Client: The target is coenzyme PQQ synthesis protein D (PqqD), and the binder is a nanobody.

Target sequence: MENMSKSSRVVVAEDVVSCDLAGEAAILDLKEGIYYGLNPVGARIWNLLQEPTTVDEILKVLLEEYDVELEECRRDVCDLIKELSDNGLILVS

Starting nanobody: QVQLVESGGGLVQAGGSLRLSCAASGFTSRNYKIGWYRQAPGKQRELVAAITSAGLTNYADFVKGRFTISRGNAKNTVYLQMNSLSVEDTAVYYCATDESMRLRDLEFDYWGQGTQVTVSS

The two are predicted to dock like this:
Amino acid sequence: MENMSKSSRVVVAEDVVSCDLAGEAAILDLKEGIYYGLNPVGARIWNLLQEPTTVDEILKVLLEEYDVELEECRRDVCDLIKELSDNGLILVS
Amino acid sequence: QVQLVESGGGLVQAGGSLRLSCAASGFTSRNYKIGWYRQAPGKQRELVAAITSAGLTNYADFVKGRFTISRGNAKNTVYLQMNSLSVEDTAVYYCATDESMRLRDLEFDYWGQGTQVTVSS
């Protein structure tokens, strides 16, 4: 069982398909038959997860693209990553 | 001691729109989910939509893009925007919450009192 850390790599899971809907993400978990949605900021993070990455790499991108404070952004990214993992939508290695 | 306050219910004509609000407080964790359920007379309570504290959403199939769940700028306030309403949407709408972010686990620990939505033809 992989523990989440700063150097942990995260990527979209194999049984998950998604598409862009007007800047938002529509996500289907093929194994469970459940669909999910993400708003534009969440969709941006989701798009970064199409290739293996780390929380720090995601933060670097978001801080350049959005007017947000580092501490708040870090908490929001980590919360979303944990949620995606808990719902089986990403892999952590 | 999670507390939920629903508002925004009422009478609306078919084809109209209504926005429900759920103000939640008393969470002990940053991680929670808030859902809207509805129950028409003589029917089972059914999920309408849910959203997590991190913004992941889920919708019931019957919504078909007519309803949108979102978080407001006010902390822990969740909205359900309901458009293109029909008589079949008439129900008591409940806000519910749980301190978990697992939308595939639709168990909710706390429930509001409900707000009536009535759609007239």
């Amino acid at each position: 069982m992989e523990n989440m850390s700063k150097s942990s790599r995260v990527v979209v899971a194999e049984d998950v398909v998604s598409c862009d809907l007007a800047g938002e993400a529509a996500i289907l978990d093929l194994k469970e038959g459940i669909y999910y949605g993400l708003n534009p900021v969440g969709a941006r993070i989701w798009n970064l997860l199409q290739e293996p990455t780390t929380v720090d790499e995601i933060l670097k991108v978001l801080l350049e693209e959005y007017d947000v404070e580092l501490e708040e952004c870090r908490r929001d990214v980590c919360d979303l990553i944990k949620e995606l993992s808990d719902n089986g939508l990403i892999l952590v290695s | 001691q999670v507390q939920l306050v629903e508002s925004g219910g009422g009478l609306v004509q078919a084809g109209g729109s209504l926005r429900l609000s759920c103000a939640a407080s008393g969470f002990t964790s940053r991680n929670y989910k808030i859902g809207w359920y509805r129950q028409a007379p003589g029917k089972q309570r059914e999920l309408v939509a849910a959203i997590t504290s991190a913004g992941l959403t889920n919708y019931a199939d019957f919504v078909k893009g007519r309803f949108t769940i979102s978080r407001g700028n006010a902390k822990n306030t969740v909205y359900l925007q309901m458009n293109s309403l029909s008589v079949e949407d008439t129900a008591v709408y409940y806000c519910a919450t749980d301190e978990s972010m697992r939308l595939r686990d639709l168990e909710f620990d706390y429930w509001g009192q409900g707000t009536q939505v009535t759609v007239s033809s």

How does the starting design sit on the target?

Consultant: Every structure and binding effect discussed here is computed, and none is measured. Numbering runs sequentially along each chain, without an antibody scheme.

The nanobody's CDR2 loop lies along a target strand, where binder Thr57 pairs backbone to backbone with target Gly37. Binder Thr52 and Ala54 meet a neighboring helix carrying target Asp79, Leu80 and Glu83, while binder Leu56 sits between strand and helix. The CDR3 backbone hydrogen-bonds to target Asn87, and Arg30 in CDR1 forms salt bridges with target Asp76 and Asp79. Each edit is made on the template, meaning the best design so far.

Client: Binder Leu56 rests against target Tyr36, Leu38 and Glu83. What happens with phenylalanine in its place?

Consultant: The modelled interaction gets much weaker. No reliable binding arrangement emerges, so I can only infer that the rigid ring suits this space less well than leucine does.

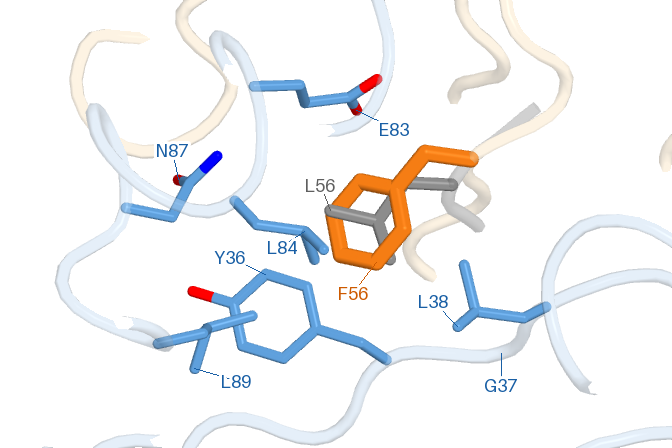
Phenylalanine (orange) in place of binder Leu56 (gray), with target residues including Tyr36, Leu38 and Glu83 in blue. Each close-up shows one of several predicted models, with close polar atoms joined by dashes; the text follows the consensus of the predictions, so the two can differ.

Client: In CDR1, Asn31 only grazes target Asp79 and Lys82. What about tryptophan there?

Consultant: That is computed to be unfavorable. The nanobody's placement becomes uncertain, perhaps because so large a ring is hard to accommodate beside the helix.

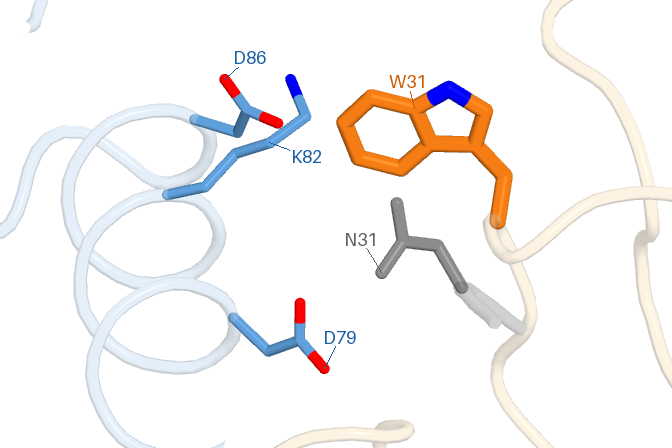
Tryptophan in place of binder Asn31, overlaid on the template's pose, with target Asp79, Lys82 and Asp86.

Client: And valine in place of binder Leu56, against target Tyr36, Leu38 and Glu83?

Consultant: It is disfavored by the calculation, and there is no dependable pose to inspect. Valine is shorter and branches nearer the backbone. Taken with phenylalanine, this suggests that shape matters here as well as hydrophobicity.

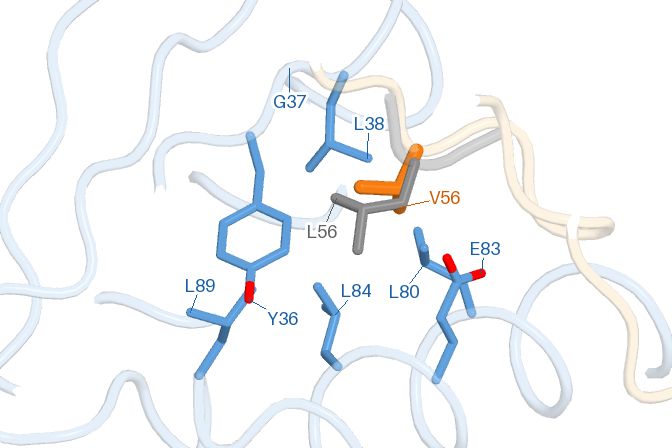
Valine in place of binder Leu56, overlaid on the template's pose, with target Tyr36, Leu38 and Glu83.

Client: Asn58 in CDR2 hydrogen-bonds to the backbone of target Tyr35. How does arginine fare in its place?

Consultant: The modelled interaction gets much stronger, and this design becomes the template. Arg58 trades that bond for packing against target Ile34. Binder Ala54 also gains contact with target Glu83, and binder Leu56 with target Asn87 and Leu89. Arginine's long hydrocarbon stem probably covers the isoleucine and helps the loop settle.

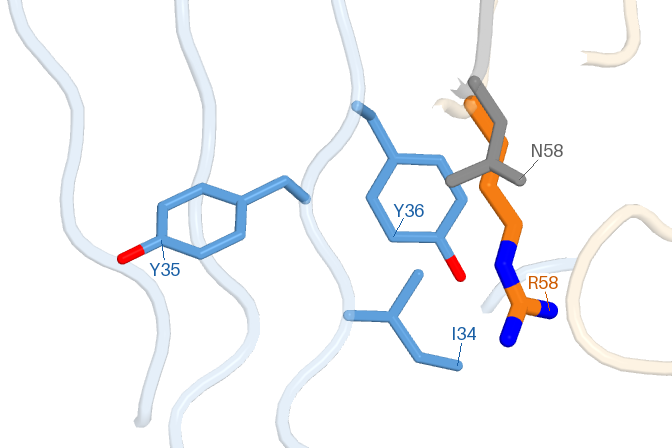
Arginine in place of binder Asn58, with target Ile34, Tyr35 and Tyr36.

Client: Binder Leu56 now touches target Tyr36, Leu38, Glu83, Asn87 and Leu89, with a backbone hydrogen bond to Glu83. What does tyrosine do there?

Consultant: It is strongly disfavored by the calculation. The complex has no trustworthy arrangement, and a bulky ring with a polar tip plausibly fits this largely hydrophobic site poorly.

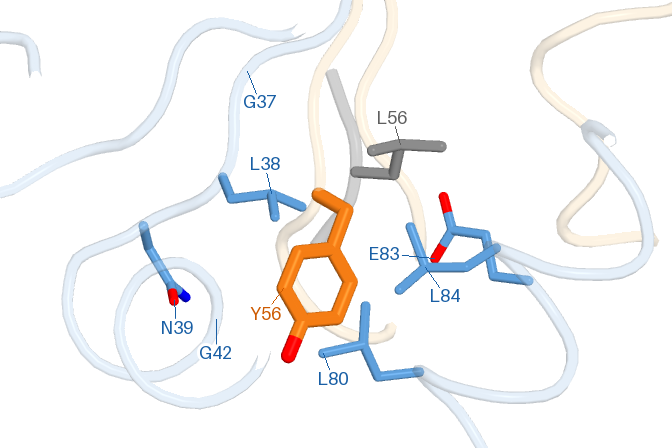
Tyrosine in place of binder Leu56, with target Leu38, Leu80, Glu83 and Leu84.

Client: In CDR3, Met101 lies against target Glu83, and its backbone bonds to target Asn87. What about serine in its place?

Consultant: That is computed to be favorable, so Ser101 joins Arg58 in the template. Both contacts persist, although binder Arg102 stops packing against target Asp86. A small polar side chain may suit this acidic surface better, but the contacts do not settle the reason.

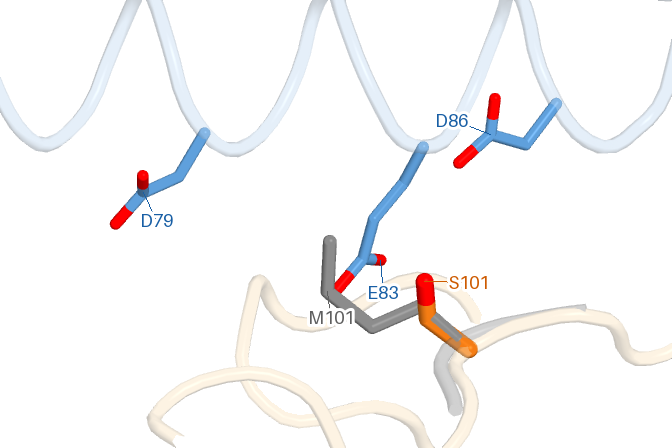
Serine in place of binder Met101, with target Asp79, Glu83 and Asp86.

Client: Binder Tyr59 only brushes target Tyr35 in this template. Suppose leucine takes its place?

Consultant: The modelled interaction gets stronger, and Leu59 is carried forward too. Its backbone hydrogen-bonds to the backbone of target Tyr35. The side chain's role is probably indirect, perhaps letting CDR2 lie closer along the strand.

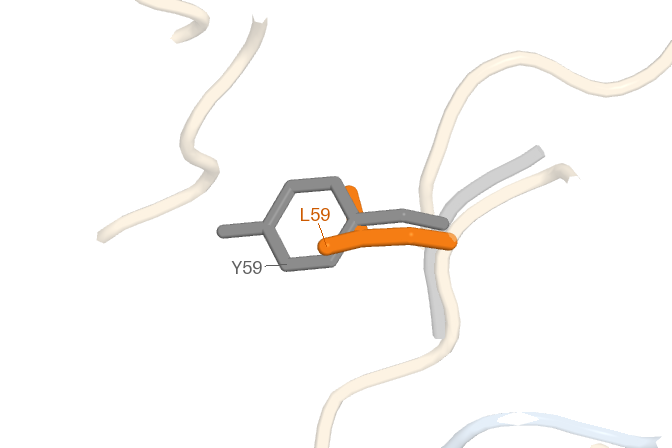
Leucine in place of binder Tyr59, with no target residue near enough to be drawn.

Client: Binder Thr52 both hydrogen-bonds to target Glu83 and presses against it. How does asparagine compare?

Consultant: It is disfavored by the calculation. Asn52 hardly reaches Glu83, which also loses its bond to binder Ala54 and its packing with binder Ser101. Binder Leu56 loses contact with target Leu84. Threonine's hydroxyl seems to help organize this cluster.

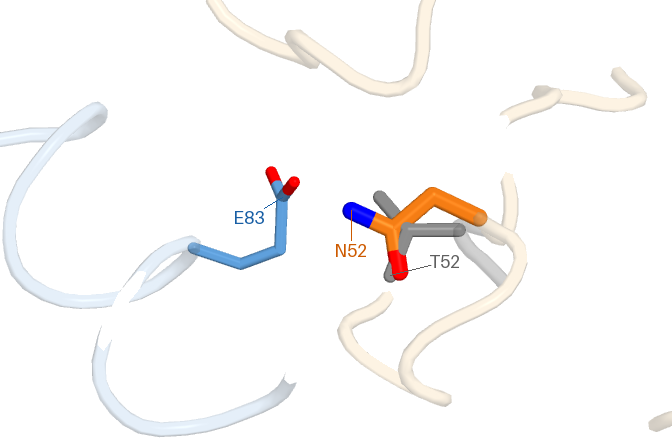
Asparagine in place of binder Thr52, with target Glu83.

Client: What about lysine in place of binder Gly55, which skims target Gly37, Leu38 and Glu83?

Consultant: The modelled interaction is about the same, so the template stays. Lys55 touches those residues and target Asn39 only lightly, while binder Leu56 loses contact with target Asn87. There appears to be room for a side chain but little for it to grip.

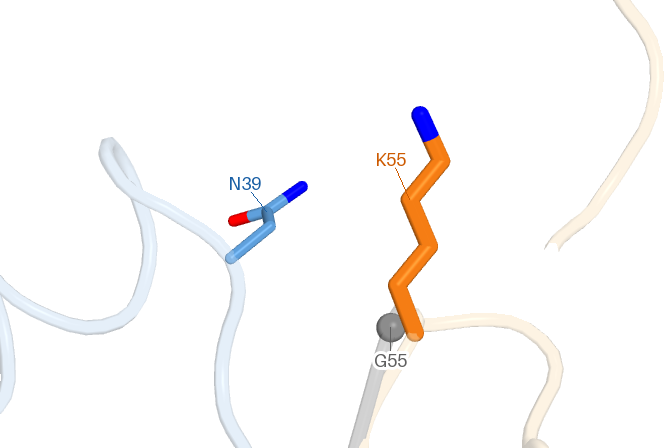
Lysine in place of binder Gly55, with target Asn39.

Client: With Ser101 and Leu59 in the template, binder Leu56 nestles among target Tyr36, Leu38, Leu84, Asn87 and Leu89. How does tyrosine fare in this setting?

Consultant: It is computed to be highly unfavorable, again without a credible pose. The intervening edits apparently do nothing to make a ring fit.

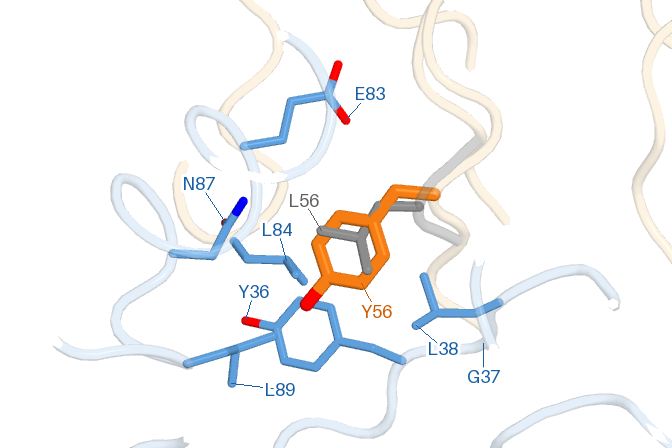
Tyrosine in place of binder Leu56, with target Tyr36, Leu38, Leu84, Asn87 and Leu89.

Client: Leu103 in CDR3 leans on target Tyr36 and bonds through its backbone to target Asn87. What happens with glutamine?

Consultant: The modelled interaction gets weaker. Gln103 keeps both contacts, but the backbone bonds from binder Leu59 to target Tyr35 and from binder Arg104 to target Asn87 disappear, as does binder Leu56's contact with target Leu84. A polar amide is probably a poorer partner for the aromatic ring, loosening the surroundings.

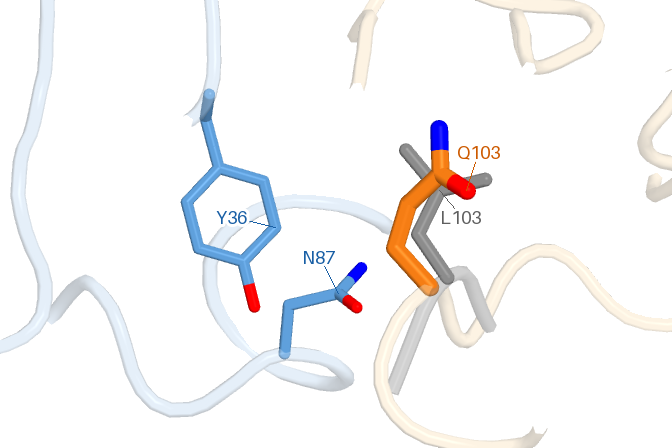
Glutamine in place of binder Leu103, with target Tyr36 and Asn87.

Client: Binder Arg30 forms a salt bridge with target Asp79 but also lies against target Arg75, another positive charge. What about lysine?

Consultant: That is computed to be roughly neutral, and the template keeps arginine. Lys30 retains the salt bridge and leaves target Arg75, so reduced repulsion may offset lost packing.

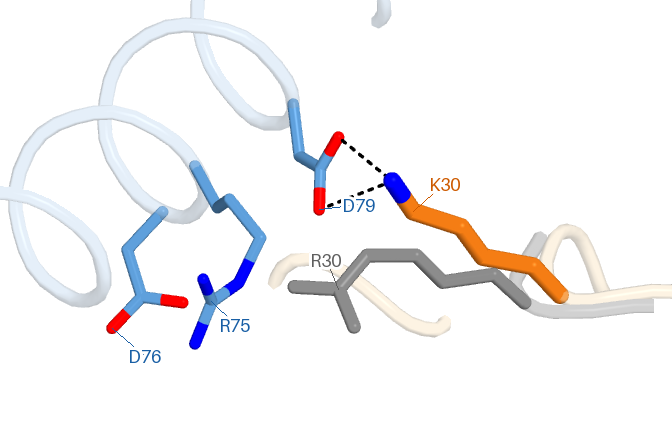
Lysine in place of binder Arg30, with target Arg75, Asp76 and Asp79.

Client: And serine in place of that same Arg30, beside target Arg75 and Asp79?

Consultant: The calculation shows no real preference, so the template stands. Ser30 makes no lasting target contact. This suggests that the salt bridge adds little overall, whether arginine or lysine supplies it.

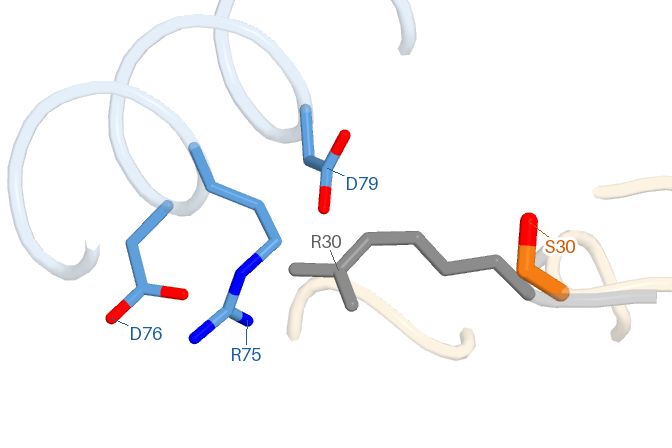
Serine in place of binder Arg30, with target Arg75, Asp76 and Asp79.

Client: Binder Arg104 contacts target Glu32 and Asn87, with a salt bridge to the first and a backbone bond to the second. What does threonine do?

Consultant: The modelled interaction hardly changes, and the edit is not kept. Thr104 gives up those contacts and rests on target Ile34, which may compensate.

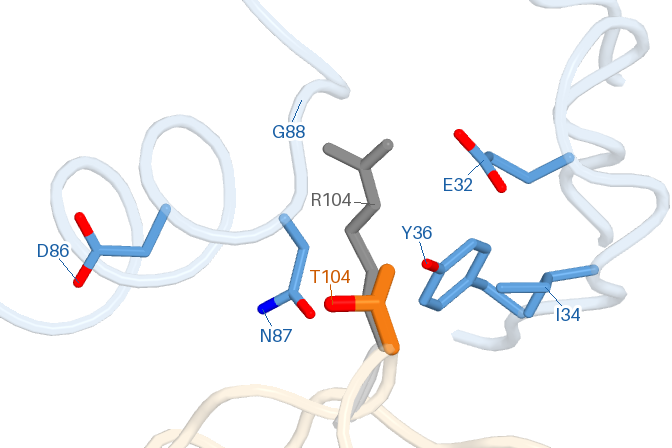
Threonine in place of binder Arg104, with target Glu32, Ile34 and Asn87.

Client: Binder Arg58 covers target Ile34. What if asparagine goes back in its place?

Consultant: The reversal is computed to be unfavorable. Asn58 regains its bond to the backbone of target Tyr35, and binder Thr57 packs against target Gly37, but the Ile34 contact and binder Leu59's backbone bond are lost. This supports the idea that arginine's reach is useful here.

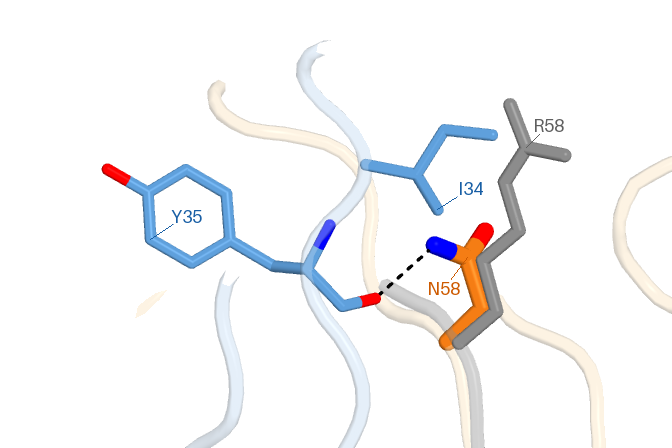
Asparagine in place of binder Arg58, with target Ile34 and Tyr35.

Client: Binder Ser53 has only a glancing contact with target Glu83. How about leucine?

Consultant: It is neither favored nor disfavored by the calculation, so serine stays. Leu53 bonds through its backbone to Glu83, while binder Leu59 and Arg104 lose their backbone bonds to target Tyr35 and Asn87, respectively. The gain and losses may balance.

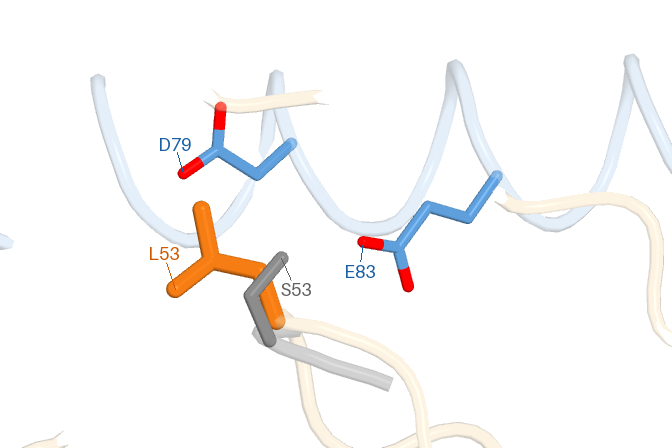
Leucine in place of binder Ser53, with target Asp79 and Glu83.

Client: What about asparagine in place of binder Gly55, at the fringe of target Gly37, Leu38 and Glu83?

Consultant: The modelled interaction stays about level, and the template is unchanged. Asn55 grazes target Gly37, Leu38 and Asn39. Binder Leu56 loses its packing with target Leu84, Asn87 and Leu89, so those particular contacts may be dispensable.

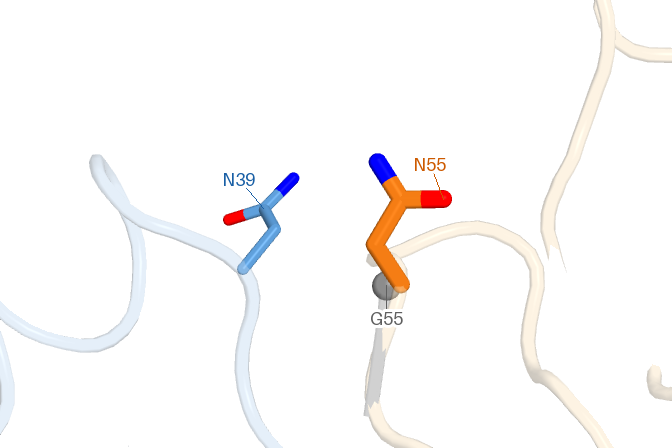
Asparagine in place of binder Gly55, with target Asn39.

Client: Binder Arg102 hydrogen-bonds to the backbone of target Asp86. What happens with phenylalanine?

Consultant: That is computed to make little difference and is not carried forward. Phe102 lies against Asp86, apparently exchanging a hydrogen bond for packing of similar worth.

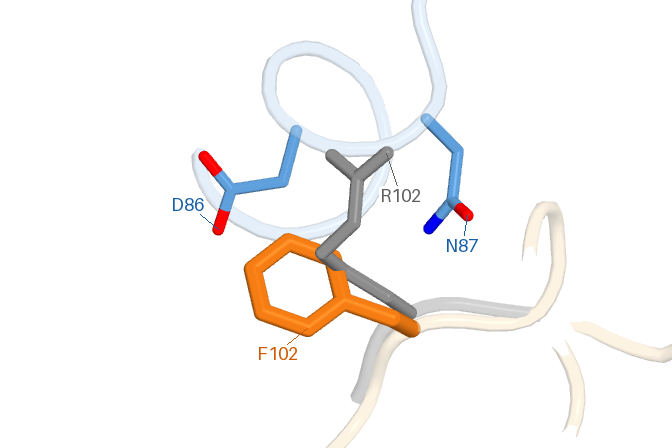
Phenylalanine in place of binder Arg102, with target Asp86 and Asn87.

Client: Which design comes out best overall?

Consultant: The nanobody with arginine in place of Asn58, leucine in place of Tyr59 and serine in place of Met101. Its modelled interaction is much stronger than the starting design's, and its interface is predicted with confidence.

Its sequence: QVQLVESGGGLVQAGGSLRLSCAASGFTSRNYKIGWYRQAPGKQRELVAAITSAGLTRLADFVKGRFTISRGNAKNTVYLQMNSLSVEDTAVYYCATDESSRLRDLEFDYWGQGTQVTVSS

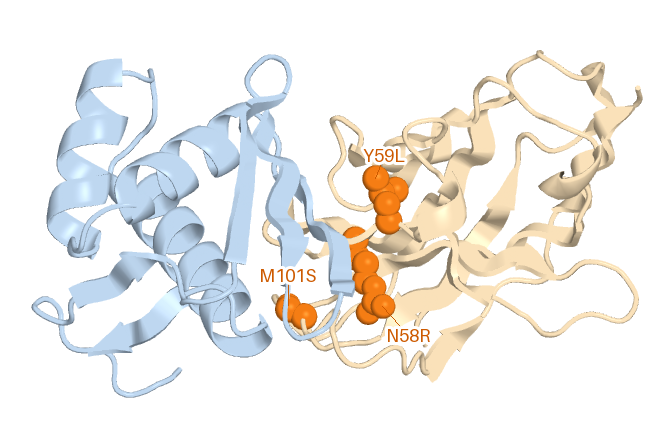
The whole final complex, with the target pale blue, the binder pale orange and the side chains that differ from the start as orange spheres.

Client: So what does this target want from a binder?

Consultant: The predictions favor a CDR2 that pairs its backbone with target Tyr35 and Gly37 and sets binder Leu56 against target Tyr36 and Leu38. Around that leucine, they prefer binder Thr52 with its hydroxyl at target Glu83, the long Arg58 over target Ile34, and leucine over tyrosine at binder position 59. In CDR3, they favor small, polar Ser101 beside target Glu83 and hydrophobic Leu103 on target Tyr36, both with backbone bonds to target Asn87.

The predictions argue most strongly against phenylalanine or tyrosine at binder position 56. They also disfavor valine there, tryptophan at 31, asparagine at 52 or 58, and glutamine at 103. Binder positions 30, 53, 55, 102 and 104 tolerate the replacements tried without clear gain. Although the site has several acidic residues, predicted binding seems to depend more on side-chain fit than on any one salt bridge.